Interviewer: What is the target?

Designer: It is Rof, a transcriptional antiterminator from Gammaproteobacteria, and the binder is an antibody Fv with a heavy and a light chain.

Interviewer: Where does the antibody sit, given these starting sequences?

Target: MVTCAQHDYIEIACLYQISVCLELEHGEFVKGIALDTAYDQQKRHCILINTDEGDQWIPIDSLCAMHAMSKNPHFSEIYFQ

Starting design: VH: DVQLQESGPSLVKPSQTLSLTCSVTGDSVSRDVWSWIRKFPGNRLEYMGYVFYDGETDYNPSLKSRISITRDTSKNQYYLDLNSVTTEDTATYYCANQIFNYWGQGTLVTVSA VL: DIVLTQSPATLSVTPGNSVSLSCRASQSVLNVLHWYQQKSHESPRLLIKAASILESGIPSRFSGSGSGTDFTLSINSVETEDFGMYFCQQRLGWTTTFGGGTKLEIK

Predicted structure:
């Protein structure tokens, strides 16, 4: 479950369109540019990632970590619990 | 699986440039963040720098005036250049990926006259 | 730079006994603290990520705890293959730093 402070970093990544590598619960990685957040049809809070395969919505509660793939002044990596 | 292998000279003279190559297989050097780490005699580890997926770099401030990290996507390699070396730069040099779960085997570089 | 201080520098243990290794940060690193093992003539091996998350393939006798500035790596019932160097690393800042290491050796 992602805390309020951890949500702030997700919003920062989207605001500044930071390139990120998202680490998911099952060891899967999603790489791309963070664009936005929204709720899906199941009312889950999701992050929109622009990947090489196109745009994907990823449930925020499925994230284990967010690693910055571009240099930025806000974060290098964030672990979610 | 990703594999990394360091290569380069094992002996460098003081004031010269230490140049090393990391060869990457199992992933594209343009699709991750890659780093150089060194281990001194006495087992101290030091982060040297990253090259990011877009080609920008971040360097340890202690090395910033002497270090250059570059890459060649056509060869799937990235490189370390460390200028004006002294005997204090004697260390085992490692390449590693962004989250440090893949490391090369390391290469010992000795700086001596 | 965020300085990581590991103690003790050397820890002698009889196989089968349990040990704890300490890592203290000069300022809070939240939970962005990782543990590595390095045996002679090998590259470092990731053991624990984010203070307490066991890396895939690492034996369950290894565990990590702590947050902020004080962190512990525990090895329950040390086995002969566990002897070697142990390092902590913080990646909260852009300039990642490592602790000075703890040498785990046979008593």
């Amino acid at each position: 479950m992602v805390t309020c402070a951890q949500h702030d970093y997700i919003e920062i990544a989207c605001l500044y369109q930071i390139s990120v590598c998202l680490e998911l619960e099952h060891g899967e990685f999603v790489k791309g540019i963070a664009l936005d957040t929204a709720y899906d049809q199941q009312k889950r809070h999701c992050i929109l990632i622009n990947t090489d395969e196109g745009d994907q919505w990823i449930p925020i509660d499925s994230l284990c970590a967010m690693h910055a793939m571009s240099k930025n002044p806000h974060f290098s990596e964030i672990y979610f619990q | 699986d990703v594999q990394l292998q360091e290569s380069g000279p094992s002996l460098v003279k003081p004031s010269q440039t230490l140049s090393l190559t990391c060869s990457v297989t199992g992933d594209s050097v343009s699709r991750d963040v890659w780093s150089w780490i060194r281990k001194f005699p006495g087992n101290r580890l030091e982060y040297m720098g990253y090259v990011f997926y877009d080609g920008e770099t971040d360097y340890n401030p202690s090395l910033k005036s002497r270090i250059s990290i570059t890459r060649d996507t056509s060869k799937n390699q990235y490189y370390l250049d460390l200028n004006s070396v002294t005997t204090e730069d004697t260390a085992t040099y490692y390449c590693a990926n962004q989250i440090f779960n893949y490391w090369g085997q390391g290469t010992l570089v000795t700086v001596s006259a | 730079d965020i300085v990581l201080t590991q103690s003790p520098a050397t820890l002698s243990v009889t196989p089968g006994n349990s040990v704890s290794l300490s890592c203290r940060a000069s300022q809070s690193v939240l939970n962005v603290l990782h543990w590595y093992q390095q045996k002679s003539h090998e590259s470092p091996r990731l053991l624990i990520k984010a203070a307490s998350i066991l890396e895939s393939g690492i034996p369950s006798r290894f565990s990590g705890s702590g947050s902020g500035t004080d962190f512990t790596l525990s090895i329950n019932s040390v086995e002969t293959e566990d002897f070697g160097m142990y390092f902590c690393q913080q990646r909260l800042g852009w300039t990642t730093t490592f602790g000075g290491g703890t040498k785990l050796e046979i008593k």

Designer: Mostly on strands and loops, especially the target's stretch from His67 to Tyr79. Numbering runs sequentially along each chain and follows no antibody scheme. Every structure and outcome here is a computed prediction, with nothing measured in an assay.

Interviewer: The opening round is heavy Gln98Leu, in CDR-H3. What is the glutamine doing?

Designer: It hydrogen-bonds to the backbone of the target's Ala68. The mutation is computed to be favorable, and this design becomes the current lead. Leucine gives up the bond and lies against the target's His67. A nonpolar side chain may suit the spot because it costs less to remove from water, though that contact comes and goes between models.

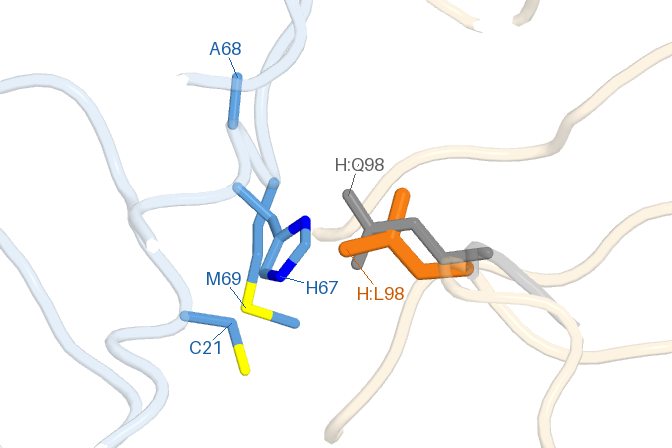
Heavy Gln98Leu near the target's Cys21, His67, Ala68 and Met69, with the old side chain gray, the new one orange and target residues blue. The close-ups each come from a single predicted structure, whose polar contacts are dashed; only those that persist from model to model count as bonds in the text.

Interviewer: What about light Leu92Trp/Gly93Val, in CDR-L3?

Designer: Leu92 hydrogen-bonds through its backbone to the target's Ser76, which Gly93 only grazes. The pair ranks higher, so both mutations carry forward. Trp92 keeps the bond and reaches the target's Tyr9 and Ile78, while Val93 remains at the edge of Ser76. The added surface could help, or valine could steady the loop, but the two effects cannot be separated here.

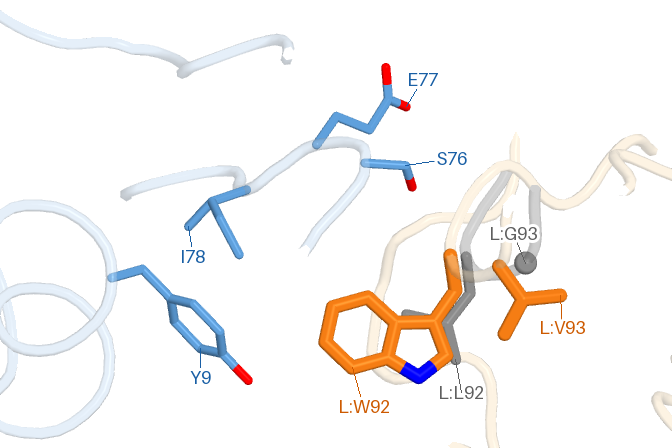
Light Leu92Trp/Gly93Val with the target's Tyr9, Ser76, Glu77 and Ile78.

Interviewer: How does light Val32Trp/Ala50Pro fare?

Designer: Val32 in CDR-L1 rests on the target's Glu77, and Ala50 in CDR-L2 on its Tyr79. Computed binding goes down sharply, and the current lead stays. Trp32 bonds to the Glu77 backbone and covers Ile78 and Tyr79, and Pro50 still meets Tyr79. However, light His34 trades its hydrogen bond with Glu77 for one with Tyr79, and light Arg91 and Trp92 lose their backbone bonds to Ser76. The bulkier pair probably pushes this strand out of alignment.

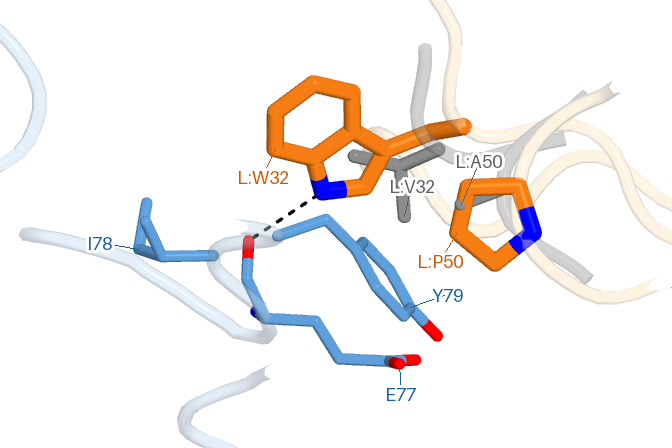
Light Val32Trp/Ala50Pro beside the target's Glu77, Ile78 and Tyr79.

Interviewer: Next is light Val93Tyr/Thr95Pro. What do those positions touch?

Designer: Very little: Val93 brushes the target's Ser76, and Thr95 has no lasting contact. This design is much less likely to bind, by the model, and is set aside. Neither new residue settles on the target, and their neighbors suffer. Light Trp92 loses its bond to Ser76, and light Trp94 loses both its bond to the Asn72 backbone and its contact with Phe75. I infer a change in the shape of CDR-L3, from either mutation or both.

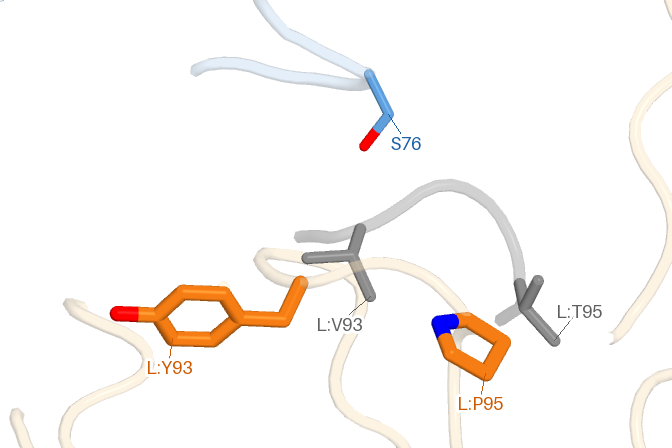
Light Val93Tyr/Thr95Pro with the target's Ser76.

Interviewer: And light His34Asn/Arg91Asn?

Designer: Both original residues engage the target's Glu77, histidine by a hydrogen bond and arginine by packing and a salt bridge. His34 also leans on Tyr79, and the Arg91 backbone bonds to Ser76. The result ranks far lower than the current lead. Asn91 hydrogen-bonds to Ser76 and Glu77 but has no charge to offer, and Asn34 hardly reaches the target. Light Trp92's bond to Ser76 goes too, as do contacts with Phe29 and Phe75. Short, neutral amides seem poor replacements around this carboxylate.

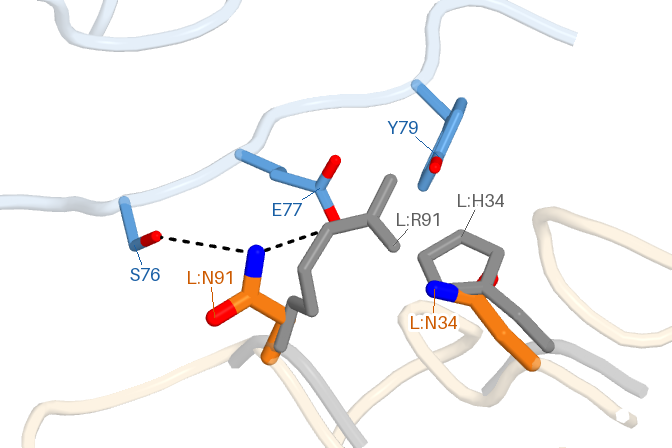
Light Arg91Asn/His34Asn with the target's Ser76, Glu77 and Tyr79.

Interviewer: What happens with light Val32Lys/Ala50Val?

Designer: These are again the small residues lying on the target's Glu77 and Tyr79. The pair is computed to be strongly unfavorable and is dropped. The model cannot place the antibody with any certainty, so there are no new contacts to interpret. Lysine might look like a natural partner for glutamate, but both pairs tried here add bulk, which suggests limited room.

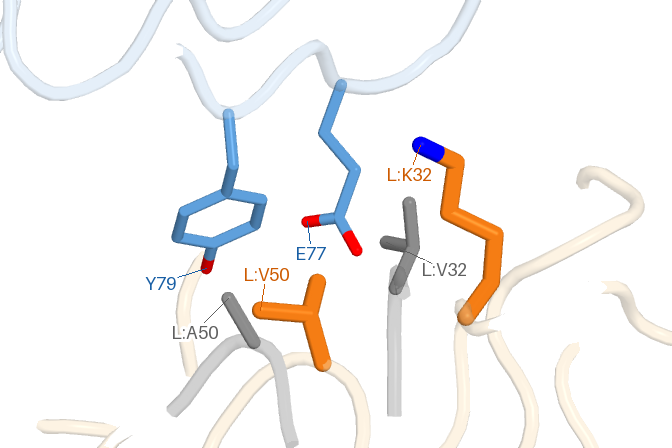
Light Val32Lys/Ala50Val near the target's Glu77 and Tyr79.

Interviewer: On the heavy chain, what does Arg31Gln do?

Designer: This CDR-H1 arginine forms a salt bridge with the target's Asp52 and a backbone hydrogen bond to its Lys31. Computed binding is about the same, so the current lead keeps arginine. Glutamine preserves the backbone bond and loses the bridge. That charge pair may be worth little, as is common where water competes for both partners.

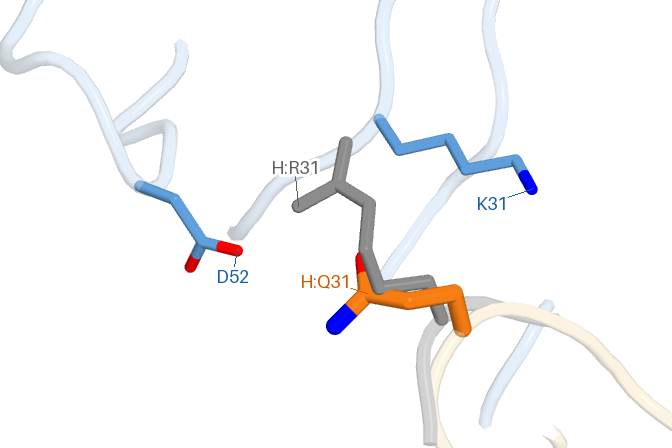
Heavy Arg31Gln with the target's Lys31 and Asp52.

Interviewer: How about heavy Ile99Val?

Designer: Ile99, in CDR-H3, sits against the target's Phe29 and His67. The variant ranks about level and is not adopted. Valine, one carbon shorter, keeps His67 but no longer reaches Phe29, and heavy Leu98 shows its His67 contact again. Reaching Phe29 from this position appears dispensable.

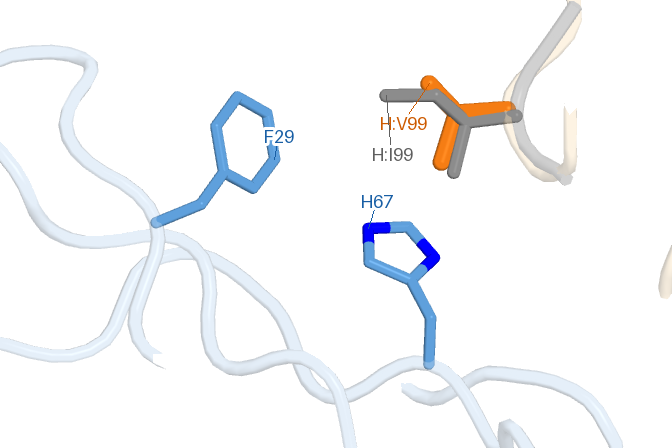
Heavy Ile99Val against the target's Phe29 and His67.

Interviewer: Then comes heavy Asp54Arg/Asp58Gly, in CDR-H2.

Designer: Asp54 only skims the target's Ser70, whereas Asp58 lies against Lys71 and forms a salt bridge with it. The pair is inferior by the score, leaving the current lead in place. Neither new residue holds a contact, and the light chain loses Trp92's bond to Ser76 and Trp94's contact with Phe75. Removing two negative charges and adding a positive one near a lysine is a plausible cause.

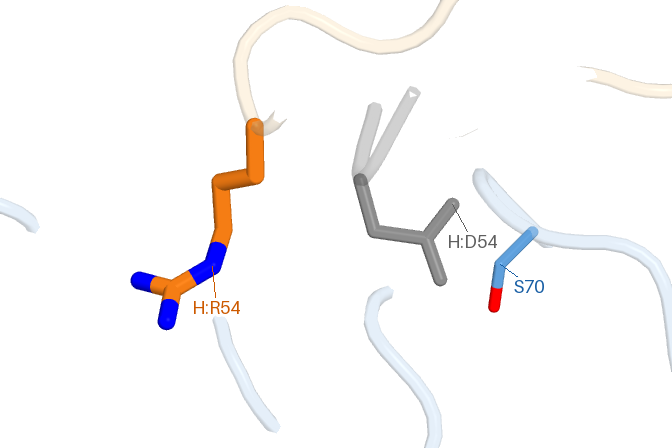
Heavy Asp54Arg near the target's Ser70.

Interviewer: What does heavy Tyr53Phe show?

Designer: In the current lead, Tyr53 lies on the target's Met69, and their backbones share a hydrogen bond. The model sees essentially no difference, and tyrosine stays. Phenylalanine retains both interactions, so the ring and main chain seem to do the work without the hydroxyl.

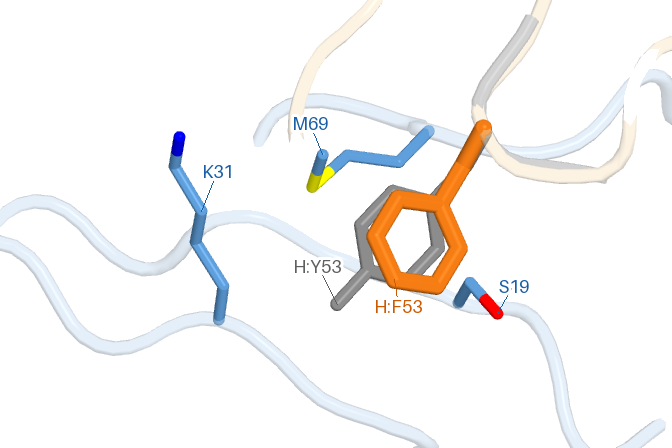
Heavy Tyr53Phe with the target's Ser19, Lys31 and Met69.

Interviewer: And light Arg91Lys?

Designer: This is the arginine that packs and pairs with the target's Glu77 while its backbone bonds to Ser76. The ranking hardly moves, so arginine remains. Lysine reproduces all of those interactions. Taken with the asparagine round, this suggests that a long, positive side chain suits the position, although that round also changed light His34.

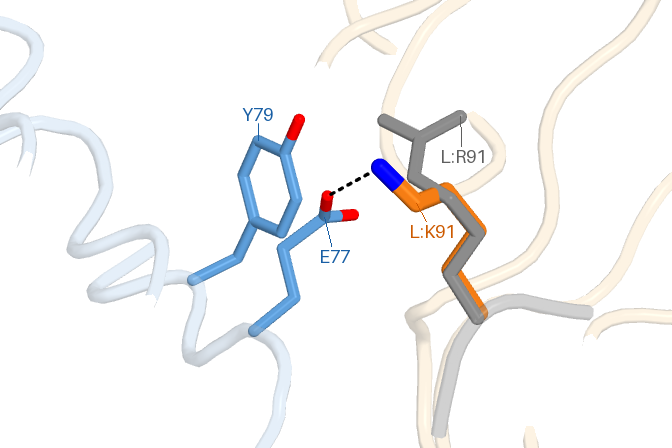
Light Arg91Lys beside the target's Glu77 and Tyr79.

Interviewer: What about heavy Glu56Gln with light Val93Pro?

Designer: Both start at the fringe, Glu56 by the target's Lys71 and Val93 by its Ser76. Computed binding goes down, and neither mutation is kept. Gln56 stays marginal. Pro93 gains a backbone bond to Ser76, but light Trp92 loses its own, and light Arg91 no longer packs against Glu77. Proline may distort the loop, and the lost negative charge near Lys71 may also count.

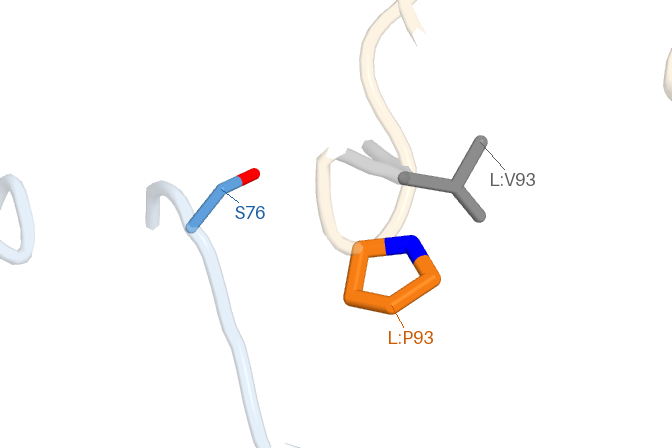
Light Val93Pro with the target's Ser76.

Interviewer: How does heavy Asp58Ala/Ile99Phe compare?

Designer: Asp58 has its salt bridge to the target's Lys71, and Ile99 touches Phe29 and His67. The design is less likely to bind, by the model, so the current lead holds. Phe99 meets the same partners as isoleucine, while Ala58 falls almost out of reach of Lys71. The missing aspartate is the more visible explanation, though the larger ring could carry a cost too.

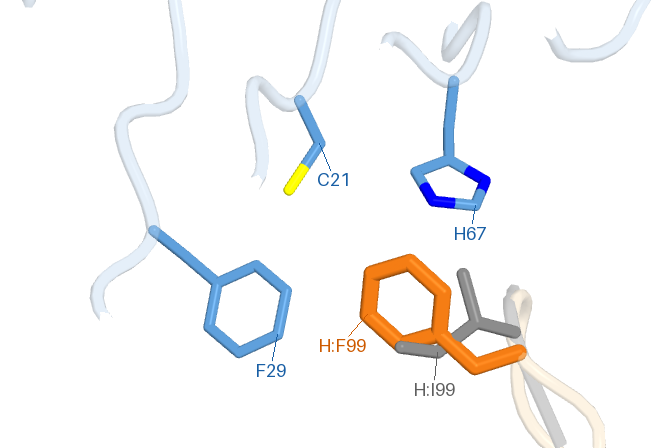
Heavy Ile99Phe among the target's Cys21, Phe29 and His67.

Interviewer: And heavy Phe52Ile/Asp58Pro?

Designer: Phe52 spreads over the target's Ser70 and Lys71, next to Asp58's salt bridge. This combination ranks lower and is not carried forward. Ile52 makes only glancing contact, and Pro58 touches Lys71 without a charge. Light Trp94 picks up Ser70, but the hydrogen bonds from heavy Tyr53, light Trp92 and light Trp94 disappear. The flat ring and the acid probably help seat this target loop together.

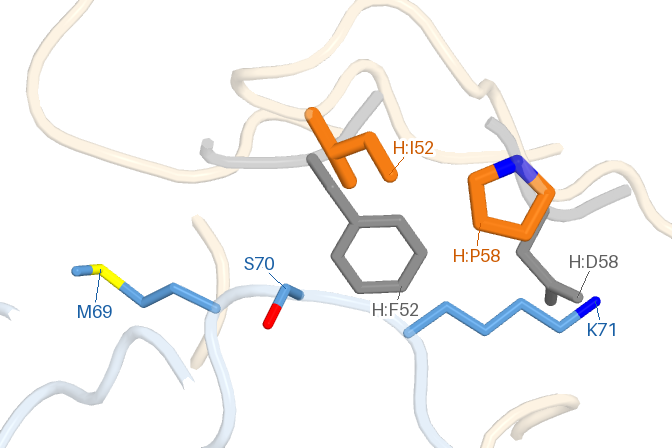
Heavy Phe52Ile/Asp58Pro with the target's Met69, Ser70 and Lys71.

Interviewer: What of heavy Asp27Tyr with light Trp92Leu?

Designer: Asp27, in CDR-H1, scarcely meets the target's Lys31. Trp92 covers Tyr9 and Ile78 and bonds through its backbone to Ser76. The pair is superior by the score and becomes the current lead. Tyr27 hydrogen-bonds to Lys31. The restored Leu92 gives up Tyr9 and Ile78 but pairs backbone to backbone with Ser76, as light Arg91 now does with Glu77. Heavy Phe100 takes over Phe29 from Ile99, and heavy Tyr53 adds Ser70. Tyrosine's reach or better strand pairing could explain the gain, and tryptophan's extra contacts appear unnecessary.

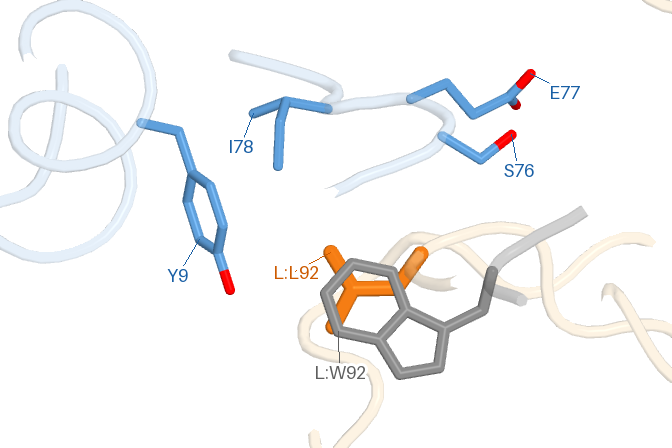
Light Trp92Leu with the target's Tyr9, Ser76, Glu77 and Ile78.

Interviewer: Which design is best overall?

Designer: That one, which carries heavy Asp27Tyr/Gln98Leu and light Gly93Val relative to the start. It ranks far higher than the starting design, and its predicted interface is confident.

Final design: VH: DVQLQESGPSLVKPSQTLSLTCSVTGYSVSRDVWSWIRKFPGNRLEYMGYVFYDGETDYNPSLKSRISITRDTSKNQYYLDLNSVTTEDTATYYCANLIFNYWGQGTLVTVSA VL: DIVLTQSPATLSVTPGNSVSLSCRASQSVLNVLHWYQQKSHESPRLLIKAASILESGIPSRFSGSGSGTDFTLSINSVETEDFGMYFCQQRLVWTTTFGGGTKLEIK

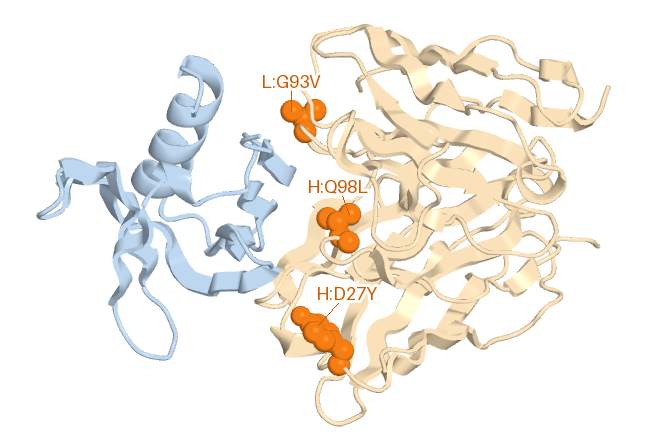
The whole final complex, with the target pale blue, the binder pale orange and the side chains that differ from the start as orange spheres.

Interviewer: So what does this target want from a binder?

Designer: The predictions favor a light chain that fits closely along the target's Ser76 to Tyr79. That means backbone hydrogen bonds from positions 91 and 92, arginine or lysine at 91 and histidine at 34 for Glu77, small residues at 32 and 50, and Trp94 by Asn72 and Phe75.

On the heavy chain, they favor aromatic rings at 52 and 53 over the target's Met69 to Lys71, aspartate at 58 near Lys71, and leucine over glutamine at 98. Tyrosine at 27 offers a hydrogen bond to the target's Lys31, while heavy 31 tolerates glutamine and heavy 99 valine.

They argue against added bulk at light 32 and 50, proline at light 93 or 95, and removing the charges that face Glu77 and Lys71. Those warnings all come from paired mutations, so the blame for any one residue is uncertain. Several of those designs gain a contact yet rank lower, so the predictions favor preserving the existing hydrogen bonds along the target's backbone and Ser76 over simply touching more of it.